# Side-chain swaps in a minibinder against a DUF2087 protein

The target is a DUF2087 domain-containing protein from Halobacteria, and the sequence used here may be just one domain of it. Its site combines an exposed loop, short strands and an arginine-rich helical surface.

Target sequence: MKFKLVPEPPASLDRVAEAQRAVPLVPGSEDDCCERLMRRLDFPSRDVARTWLTFLRALELAEQTPEGSFVRRRTDPTPDHLRRAFRERIFGAEDVRSMLSSDPTTVDEAFAAFEGRVPVWEHHKNPNEWRTIWRDRVETMLEWFVLLGVAEKQDGGYVLTE

Starting 82-residue minibinder: MSSKIIKFDYGGFKSLGEYFDYLVKRKGIDPSEIIYRVIRVILEQNPDVSEKELIEDFREYVSDKIIKEFVKKARKELAKLR

Predicted complex (target, then binder):
């Protein structure tokens, strides 16, 4: 299974470790987890905290119990772990990564190459907005690749560094 | 070895918060006793959990000093059980 929602990338990967530590060691409610995330990371809303909870699950840093509670997964959030989990578990991440090279690639160029991989259901769900939504997601994934050390920004585009 | 996920039997409750509220508000159990029980279960399942992690996780319930005492007590008791 792959996850579609990706939060805005923070200034450093230390924030991912902070978010992981906000998830309790023993199962806590979604409300408790969101409150902890908002308080400890100064998130502006419950929606941002919920996105981060889902994202922490995608990165294998948290789990959801069958009862719907959340618990910390005590895995070290090393850059290698984060790069692997992001590419494996974020929908479209590996596709976007494959579009990067030693030549700068703009968001528009990456989205143009990615566009055909957007699921047909997404076209029907948001017939007038899906291109904007998914272009924004591609841009967010590119920014995460910069934070993860997979890419660098150059000349208005993104260049592969690995 | 130690599990990456810690499990806790909340006696039918879904989360620590519900369990804690029930025991405190309905049964009058001392909040610190509840936190001790939870810390002991955590350390039983994963001895590698650090004192710092436990303080950060439980300081909203009891003082850092009490958490340190609980960690020492729990580690001593668990060592006896082997």
């Amino acid at each position: 299974m792959k996850f579609k929602l990706v939060p805005e990338p923070p200034a450093s990967l230390d924030r991912v470790a902070e978010a992981q530590r906000a998830v309790p060691l023993v199962p806590g409610s979604e409300d408790d987890c969101c409150e902890r995330l908002m308080r400890r990371l100064d998130f502006p809303s419950r929606d941002v905290a919920r996105t981060w909870l889902t994202f922490l699950r995608a990165l294998e840093l948290a789990e959801q119990t069958p009862e719907g509670s959340f618990v910390r997964r005590r895995t070290d959030p090393t850059p290698d772990h984060l790069r692997r989990a992001f590419r494996e578990r974020i929908f479209g991440a590996e596709d976007v990564r494959s579009m990067l090279s030693s030549d700068p690639t703009t968001v528009d160029e990456a989205f143009a190459a990615f566009e055909g991989r957007v699921p047909v259901w997404e076209h029907h769900k948001n017939p007038n907005e899906w291109r904007t939504i998914w272009r924004d997601r591609v841009e967010t994934m590119l920014e995460w690749f910069v934070l993860l050390g997979v890419a660098e920004k150059q000349d208005g585009g993104y260049v592969l560094t690995e | 070895m130690s599990s990456k996920i810690i499990k806790f039997d909340y006696g039918g409750f879904k989360s620590l918060g519900e369990y804690f509220d029930y025991l405190v508000k309905r049964k009058g159990i001392d909040p610190s006793e509840i936190i001790y029980r939870v810390i002991r279960v955590i350390l039983e399942q994963n001895p590698d959990v650090s004192e710092k992690e436990l303080i950060e996780d439980f300081r909203e319930y009891v003082s850092d000093k009490i958490i340190k005492e609980f960690v020492k007590k729990a580690r001593k008791e668990l060592a006896k059980l082997r």

All structures and binding outcomes here come from computation, and none is measured.

In the starting model, the binder's N-terminal loop runs along target E63, V71, R73 and R74. The target loop from P24 to S29 meets binder residues including Y10, S15, L16, V38 and I42. Acidic residues on binder helix 3 face target arginines, among them R36 and R72. Each mutant is compared with the parent sequence, meaning the best design up to that point.

## Helix 1

F20Y is predicted to be beneficial. This helix 1 position makes no steady contact with the target as either phenylalanine or tyrosine. Elsewhere, binder F8 leaves target V26, and binder E60 moves away from the like charge of target D32. Less repulsion could help, but the contacts do not show how the added hydroxyl would bring that about. Y20 enters the parent sequence.

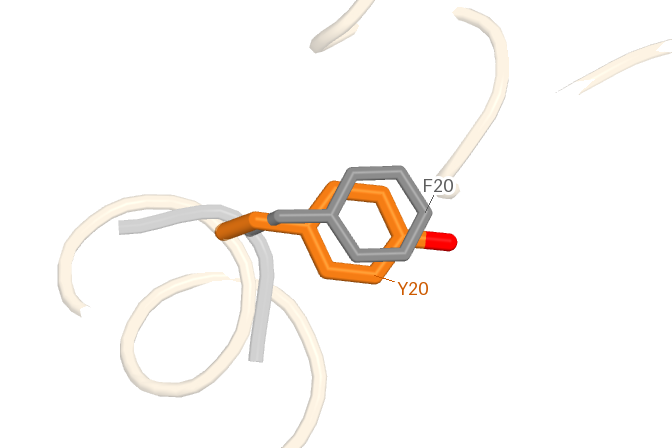
Binder swap F20Y, with the old side chain gray and the new one orange; target residues, blue in these close-ups, are too distant to appear here. Here and below, any dashes link polar atoms that lie close in one sampled model; the text counts only contacts that most of the models share.

With G17K, predicted binding is essentially unchanged. The binder's glycine only grazes target D32, while the lysine rests against it. The charges are complementary, but no salt bridge appears, and a flexible side chain may gain little from touch alone. The parent sequence keeps G17.

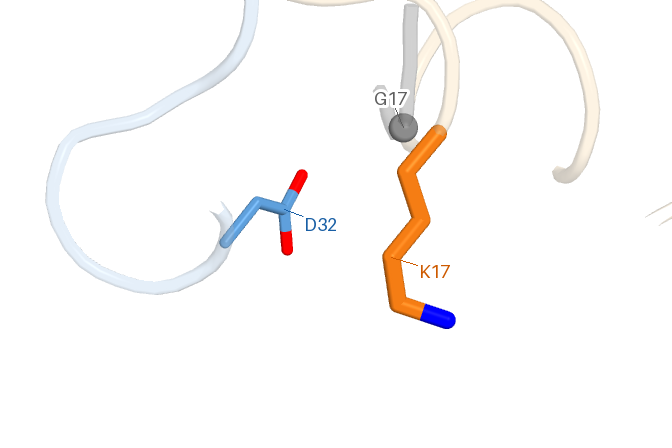
Binder swap G17K beside target D32.

## The N-terminal loop and the target strands

K4R is predicted to destabilize the complex severely. Binder K4 lies against target R73 and makes a backbone-to-backbone hydrogen bond with target R74. The arginine loses both interactions and merely brushes target R72, R73 and R74. Charge is conserved, so the broader guanidinium group may be harder to fit beside these arginines. K4 stays.

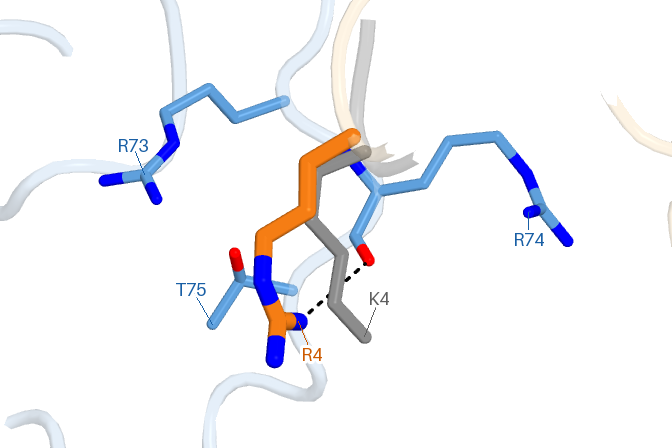
Binder swap K4R with target R73, R74 and T75.

Predicted binding is much weaker for I5E. The binder's isoleucine sits against target E63, V71 and R73, whereas the mutant cannot be placed reliably on the target, so its contacts are unknown. A plausible cause is that glutamate replaces a nonpolar contact at V71 and brings negative charge close to E63. The swap is dropped.

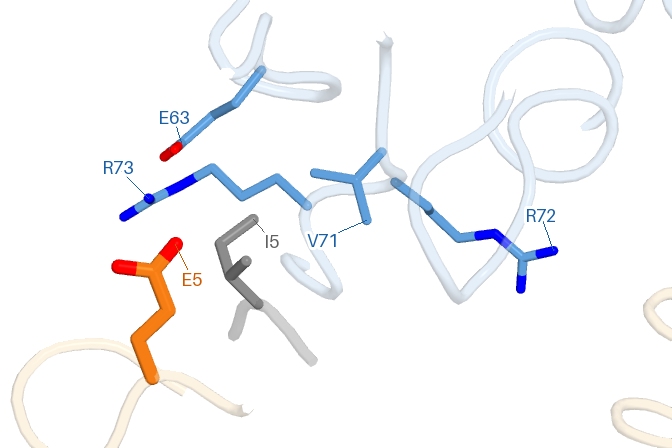
Binder swap I5E, laid onto the earlier design's pose, with target E63, V71, R72 and R73.

The triple mutant S3N/I5V/G17K is favored by the calculation. Binder V5 keeps the isoleucine's contacts with target E63, V71 and R73, so a smaller branched side chain can serve here. Binder N3 gives up the serine's faint contact with target R74, and K17 again rests on target D32.

Nearby, binder M1 now touches target T65 and binder S2 hydrogen-bonds to target E63, while binder D57 loses its contact with target P24 and a backbone hydrogen bond to target R36. G17K alone was neutral, but the gain cannot be assigned to any one swap. All three pass into the parent sequence.

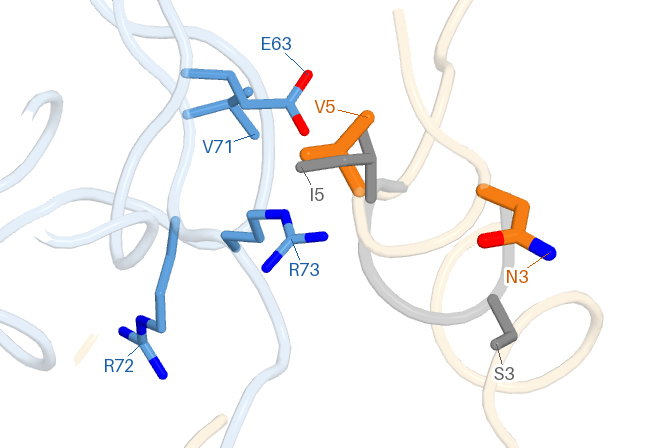
Binder swaps I5V and S3N, with target E63, V71, R72 and R73.

## Helix 2 and the N-terminus

Predicted binding is improved by I34V. Neither side chain at this helix 2 position has a lasting contact with the target, and the recently gained contacts of binder M1 and S2 disappear. The contacts do not explain the gain, though removing a methyl group might adjust the binder's own packing. V34 is carried forward.

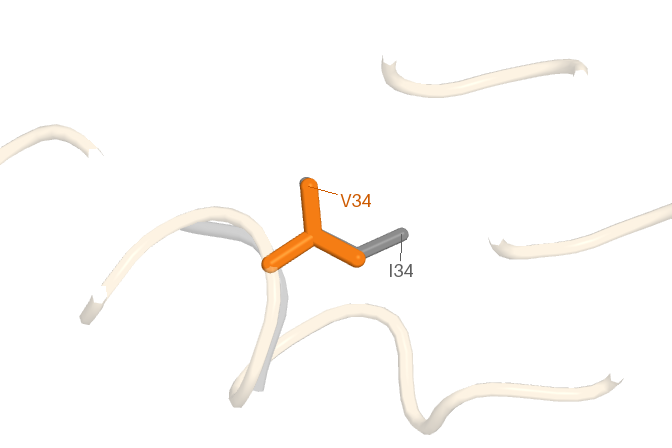
Binder swap I34V, with no target residue near enough to be drawn.

M1N is predicted to be deleterious. The parent's methionine has no steady partner, while the asparagine makes a backbone hydrogen bond with target R73. Binder K4 also gains contact with target R74, but binder I6 comes off target V26. The terminus may be trading a useful nonpolar contact for less valuable ones. M1 is retained.

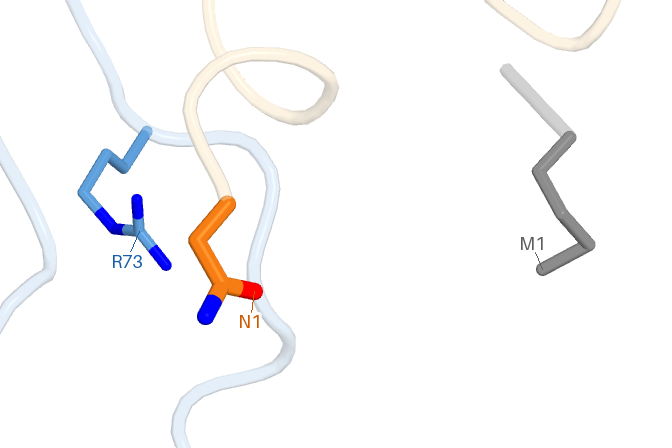
Binder swap M1N near target R73, with the old binder laid onto the new pose.

## Around the target's P24–S29 loop

The calculation strongly disfavors Y10F/S15A/D57F. In the parent sequence, binder Y10 lies on target P27 and hydrogen-bonds to its backbone, and binder S15 sits against target G28 and S29. Binder D57 touches target L25, hydrogen-bonds to its backbone and forms salt bridges with target R36 and R72.

The mutant has no dependable modelled pose. Each swap removes a polar group, and putting phenylalanine in place of an aspartate held between arginines looks especially costly, but no mutant tests that separately. None of the three is kept.

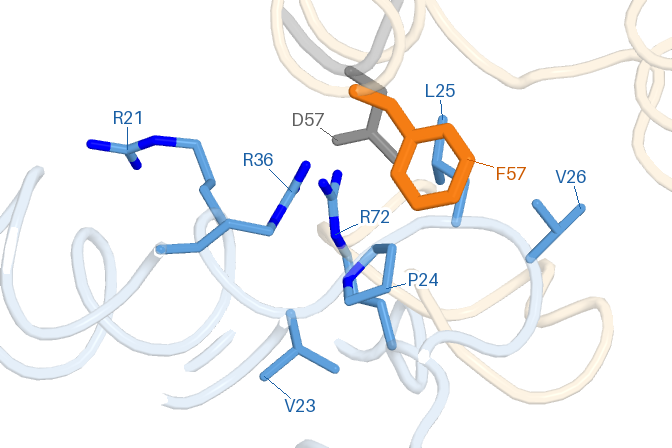
Binder swap D57F, laid onto the earlier design's pose, with target residues including L25, R36 and R72.

## Binder loops and the target's R74 and V26

N46L makes predicted binding much weaker. The binder's asparagine, in the loop after helix 2, only skims target R74, while the leucine packs against it. Binder D48 gains a salt bridge to the same arginine, and binder I6 gains contact with target L25. These additions do not account for the loss; asparagine may support a loop shape that leucine cannot. N46 stays.

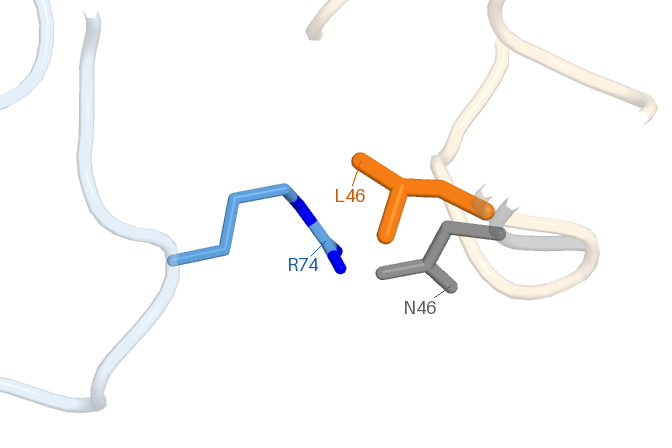
Binder swap N46L next to target R74.

I29V is predicted to be neutral. This binder loop position has no steady target contact before or after the swap, which fits its tolerance of a slightly smaller side chain. The parent sequence keeps I29.

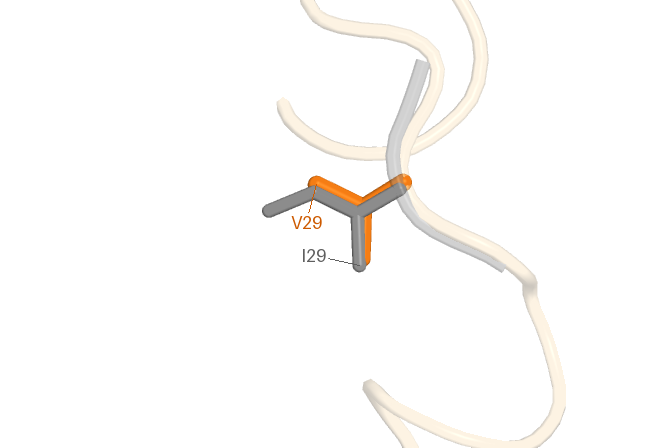
Binder swap I29V, with no target residue within drawing range.

For I6L, predicted binding is sharply reduced. Binder I6 rests on target V26, but the leucine contacts target L25 instead. Binder V38 also loses target V26, V49 loses target R74, and E53 loses its salt bridge to target R72. New contacts, from binder M1 to target E63, F8 to target V26 and E60 to target R40, do not make up for this. Moving the side chain's branch point seems to disturb the fit well beyond the swapped residue, and I6 is retained.

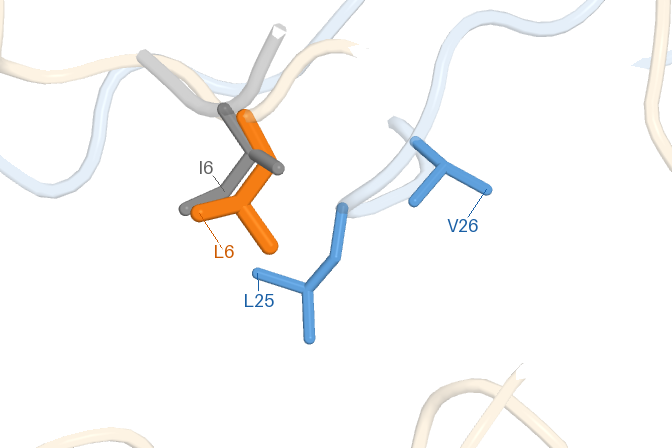
Binder swap I6L with target L25 and V26.

D48N is disfavored by the calculation. Both the aspartate and the asparagine in this binder loop make only glancing contact with target R74, so the contacts offer no clear explanation. Removing a negative charge may weaken longer-range attraction to the arginine-rich site. D48 remains.

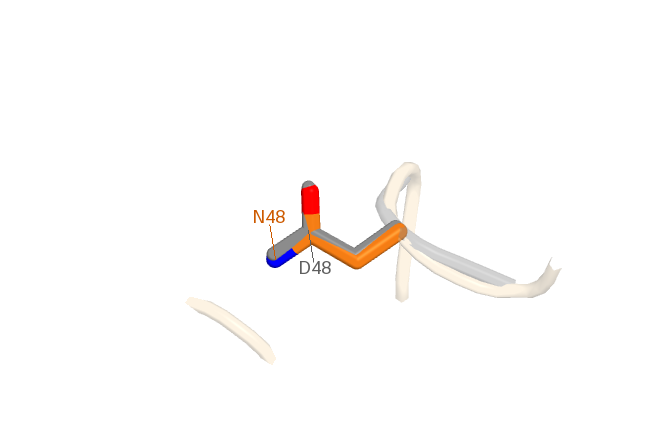
Binder swap D48N, with no target residue close enough to be shown.

## The N-terminal loop and the start of helix 1

Predicted binding is weaker for N3G/K4R/I29V. Binder positions 3 and 29 have no steady target contact in either form. Binder R4 keeps the backbone hydrogen bond with target R74 this time, but again lacks the lysine's packing against target R73. Binder I6 gains contact with target L25. The earlier single swaps make K4R a likelier cause than I29V, although the parent sequence has since changed and N3G is untested alone. The mutant is set aside.

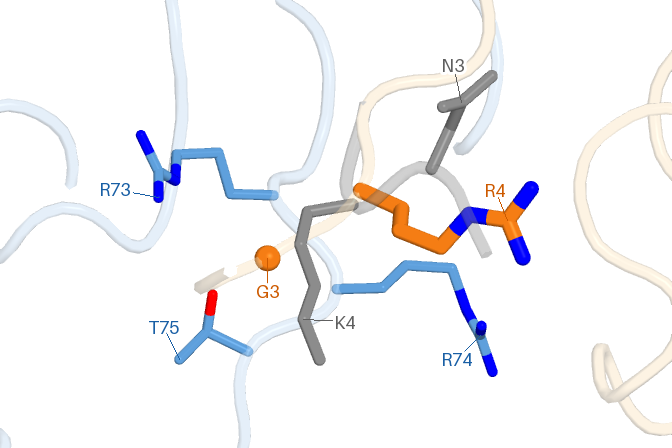
Binder swaps K4R and N3G, with target R73, R74 and T75.

K4D/V5Q/S15Q is predicted to be strongly deleterious. Binder D4 forms a salt bridge with target R73 and a hydrogen bond to target T75, keeping the backbone bond with R74. Binder Q5 hydrogen-bonds to target E63 and still touches V71, but no longer R73. Binder Q15 keeps the serine's contacts and adds hydrogen bonds to target S29.

Elsewhere, binder F8 and Y10 reach target V26, and binder E60 pairs with target R39. However, binder I6 loses target V26, K14 loses target E67, and L16 loses its backbone hydrogen bond with target P27. The new polar contacts may come at the expense of a close fit around the target loop, though no single swap can be blamed. The parent sequence is unchanged.

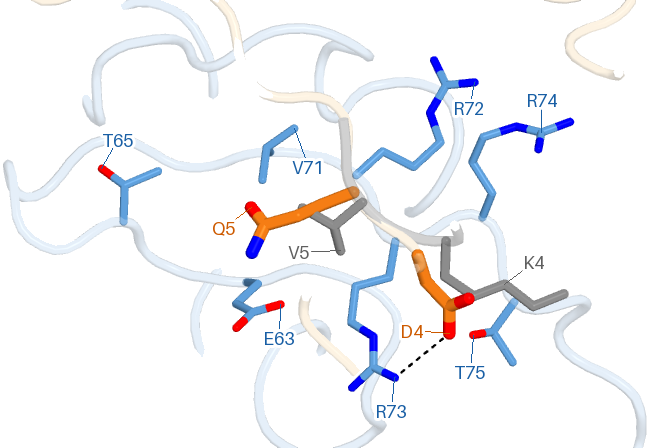
Binder swaps K4D and V5Q, with target residues including E63, V71, R73, R74 and T75.

L16Y is predicted to destabilize the complex greatly. At the start of binder helix 1, both leucine and tyrosine contact target V26 and keep the backbone hydrogen bond with target P27. Binder D48 even gains a salt bridge to target R74. The contacts leave the loss unexplained, but a larger ring with a polar tip may fit poorly in the leucine's space. L16 is kept.

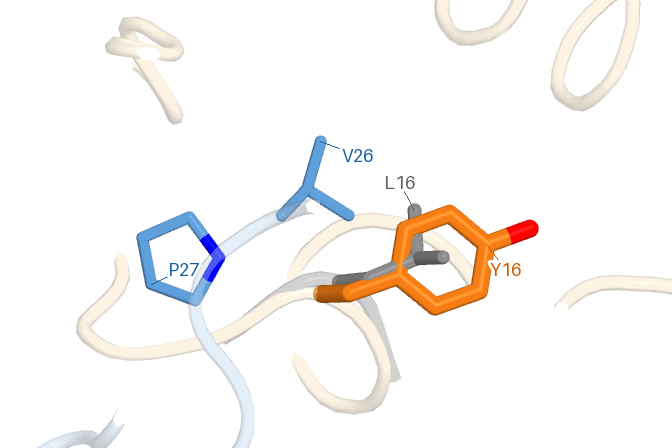
Binder swap L16Y with target V26 and P27.

## What the target wants from a binder

The best design carries S3N/I5V/G17K/F20Y/I34V. Its predicted binding is much stronger than that of the starting design, and its interface is modelled with confidence.

Best design: MSNKVIKFDYGGFKSLKEYYDYLVKRKGIDPSEVIYRVIRVILEQNPDVSEKELIEDFREYVSDKIIKEFVKKARKELAKLR

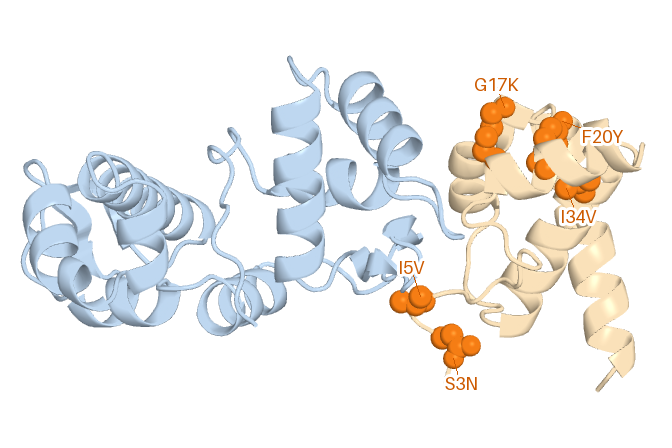
The whole final complex, with the target pale blue, the binder pale orange and the side chains that differ from the start shown as orange spheres.

The predictions favor a closely fitted aliphatic surface around target L25 and V26, supplied by binder I6, L16, V38 and I42. Shape matters as well as hydrophobicity, since leucine at position 6 and tyrosine at position 16 both fare badly. Binder Y10 and the backbone of L16 hold target P27 through hydrogen bonds, with the small S15 alongside.

At the target strands, the calculation prefers lysine at binder position 4, lying against target R73 with its backbone bonded to R74. Position 5 suits a branched nonpolar residue, valine or isoleucine, over target V71. Arginine at 4 and glutamate at 5 are best avoided.

The target's arginines are matched by binder acids: E53 pairs with target R72 and R74, D57 with R36 and R72, and E60 with R36. These pairs are features of the model and are not tested singly. At the edge of the interface, the predictions favor keeping binder M1, N46 and D48.

Extra hydrogen bonds or salt bridges are not enough to improve predicted binding, as several disfavored mutants gain them. The calculation instead favors preserving the central contacts while making conservative swaps, including those such as F20Y and I34V that lie off the contact surface.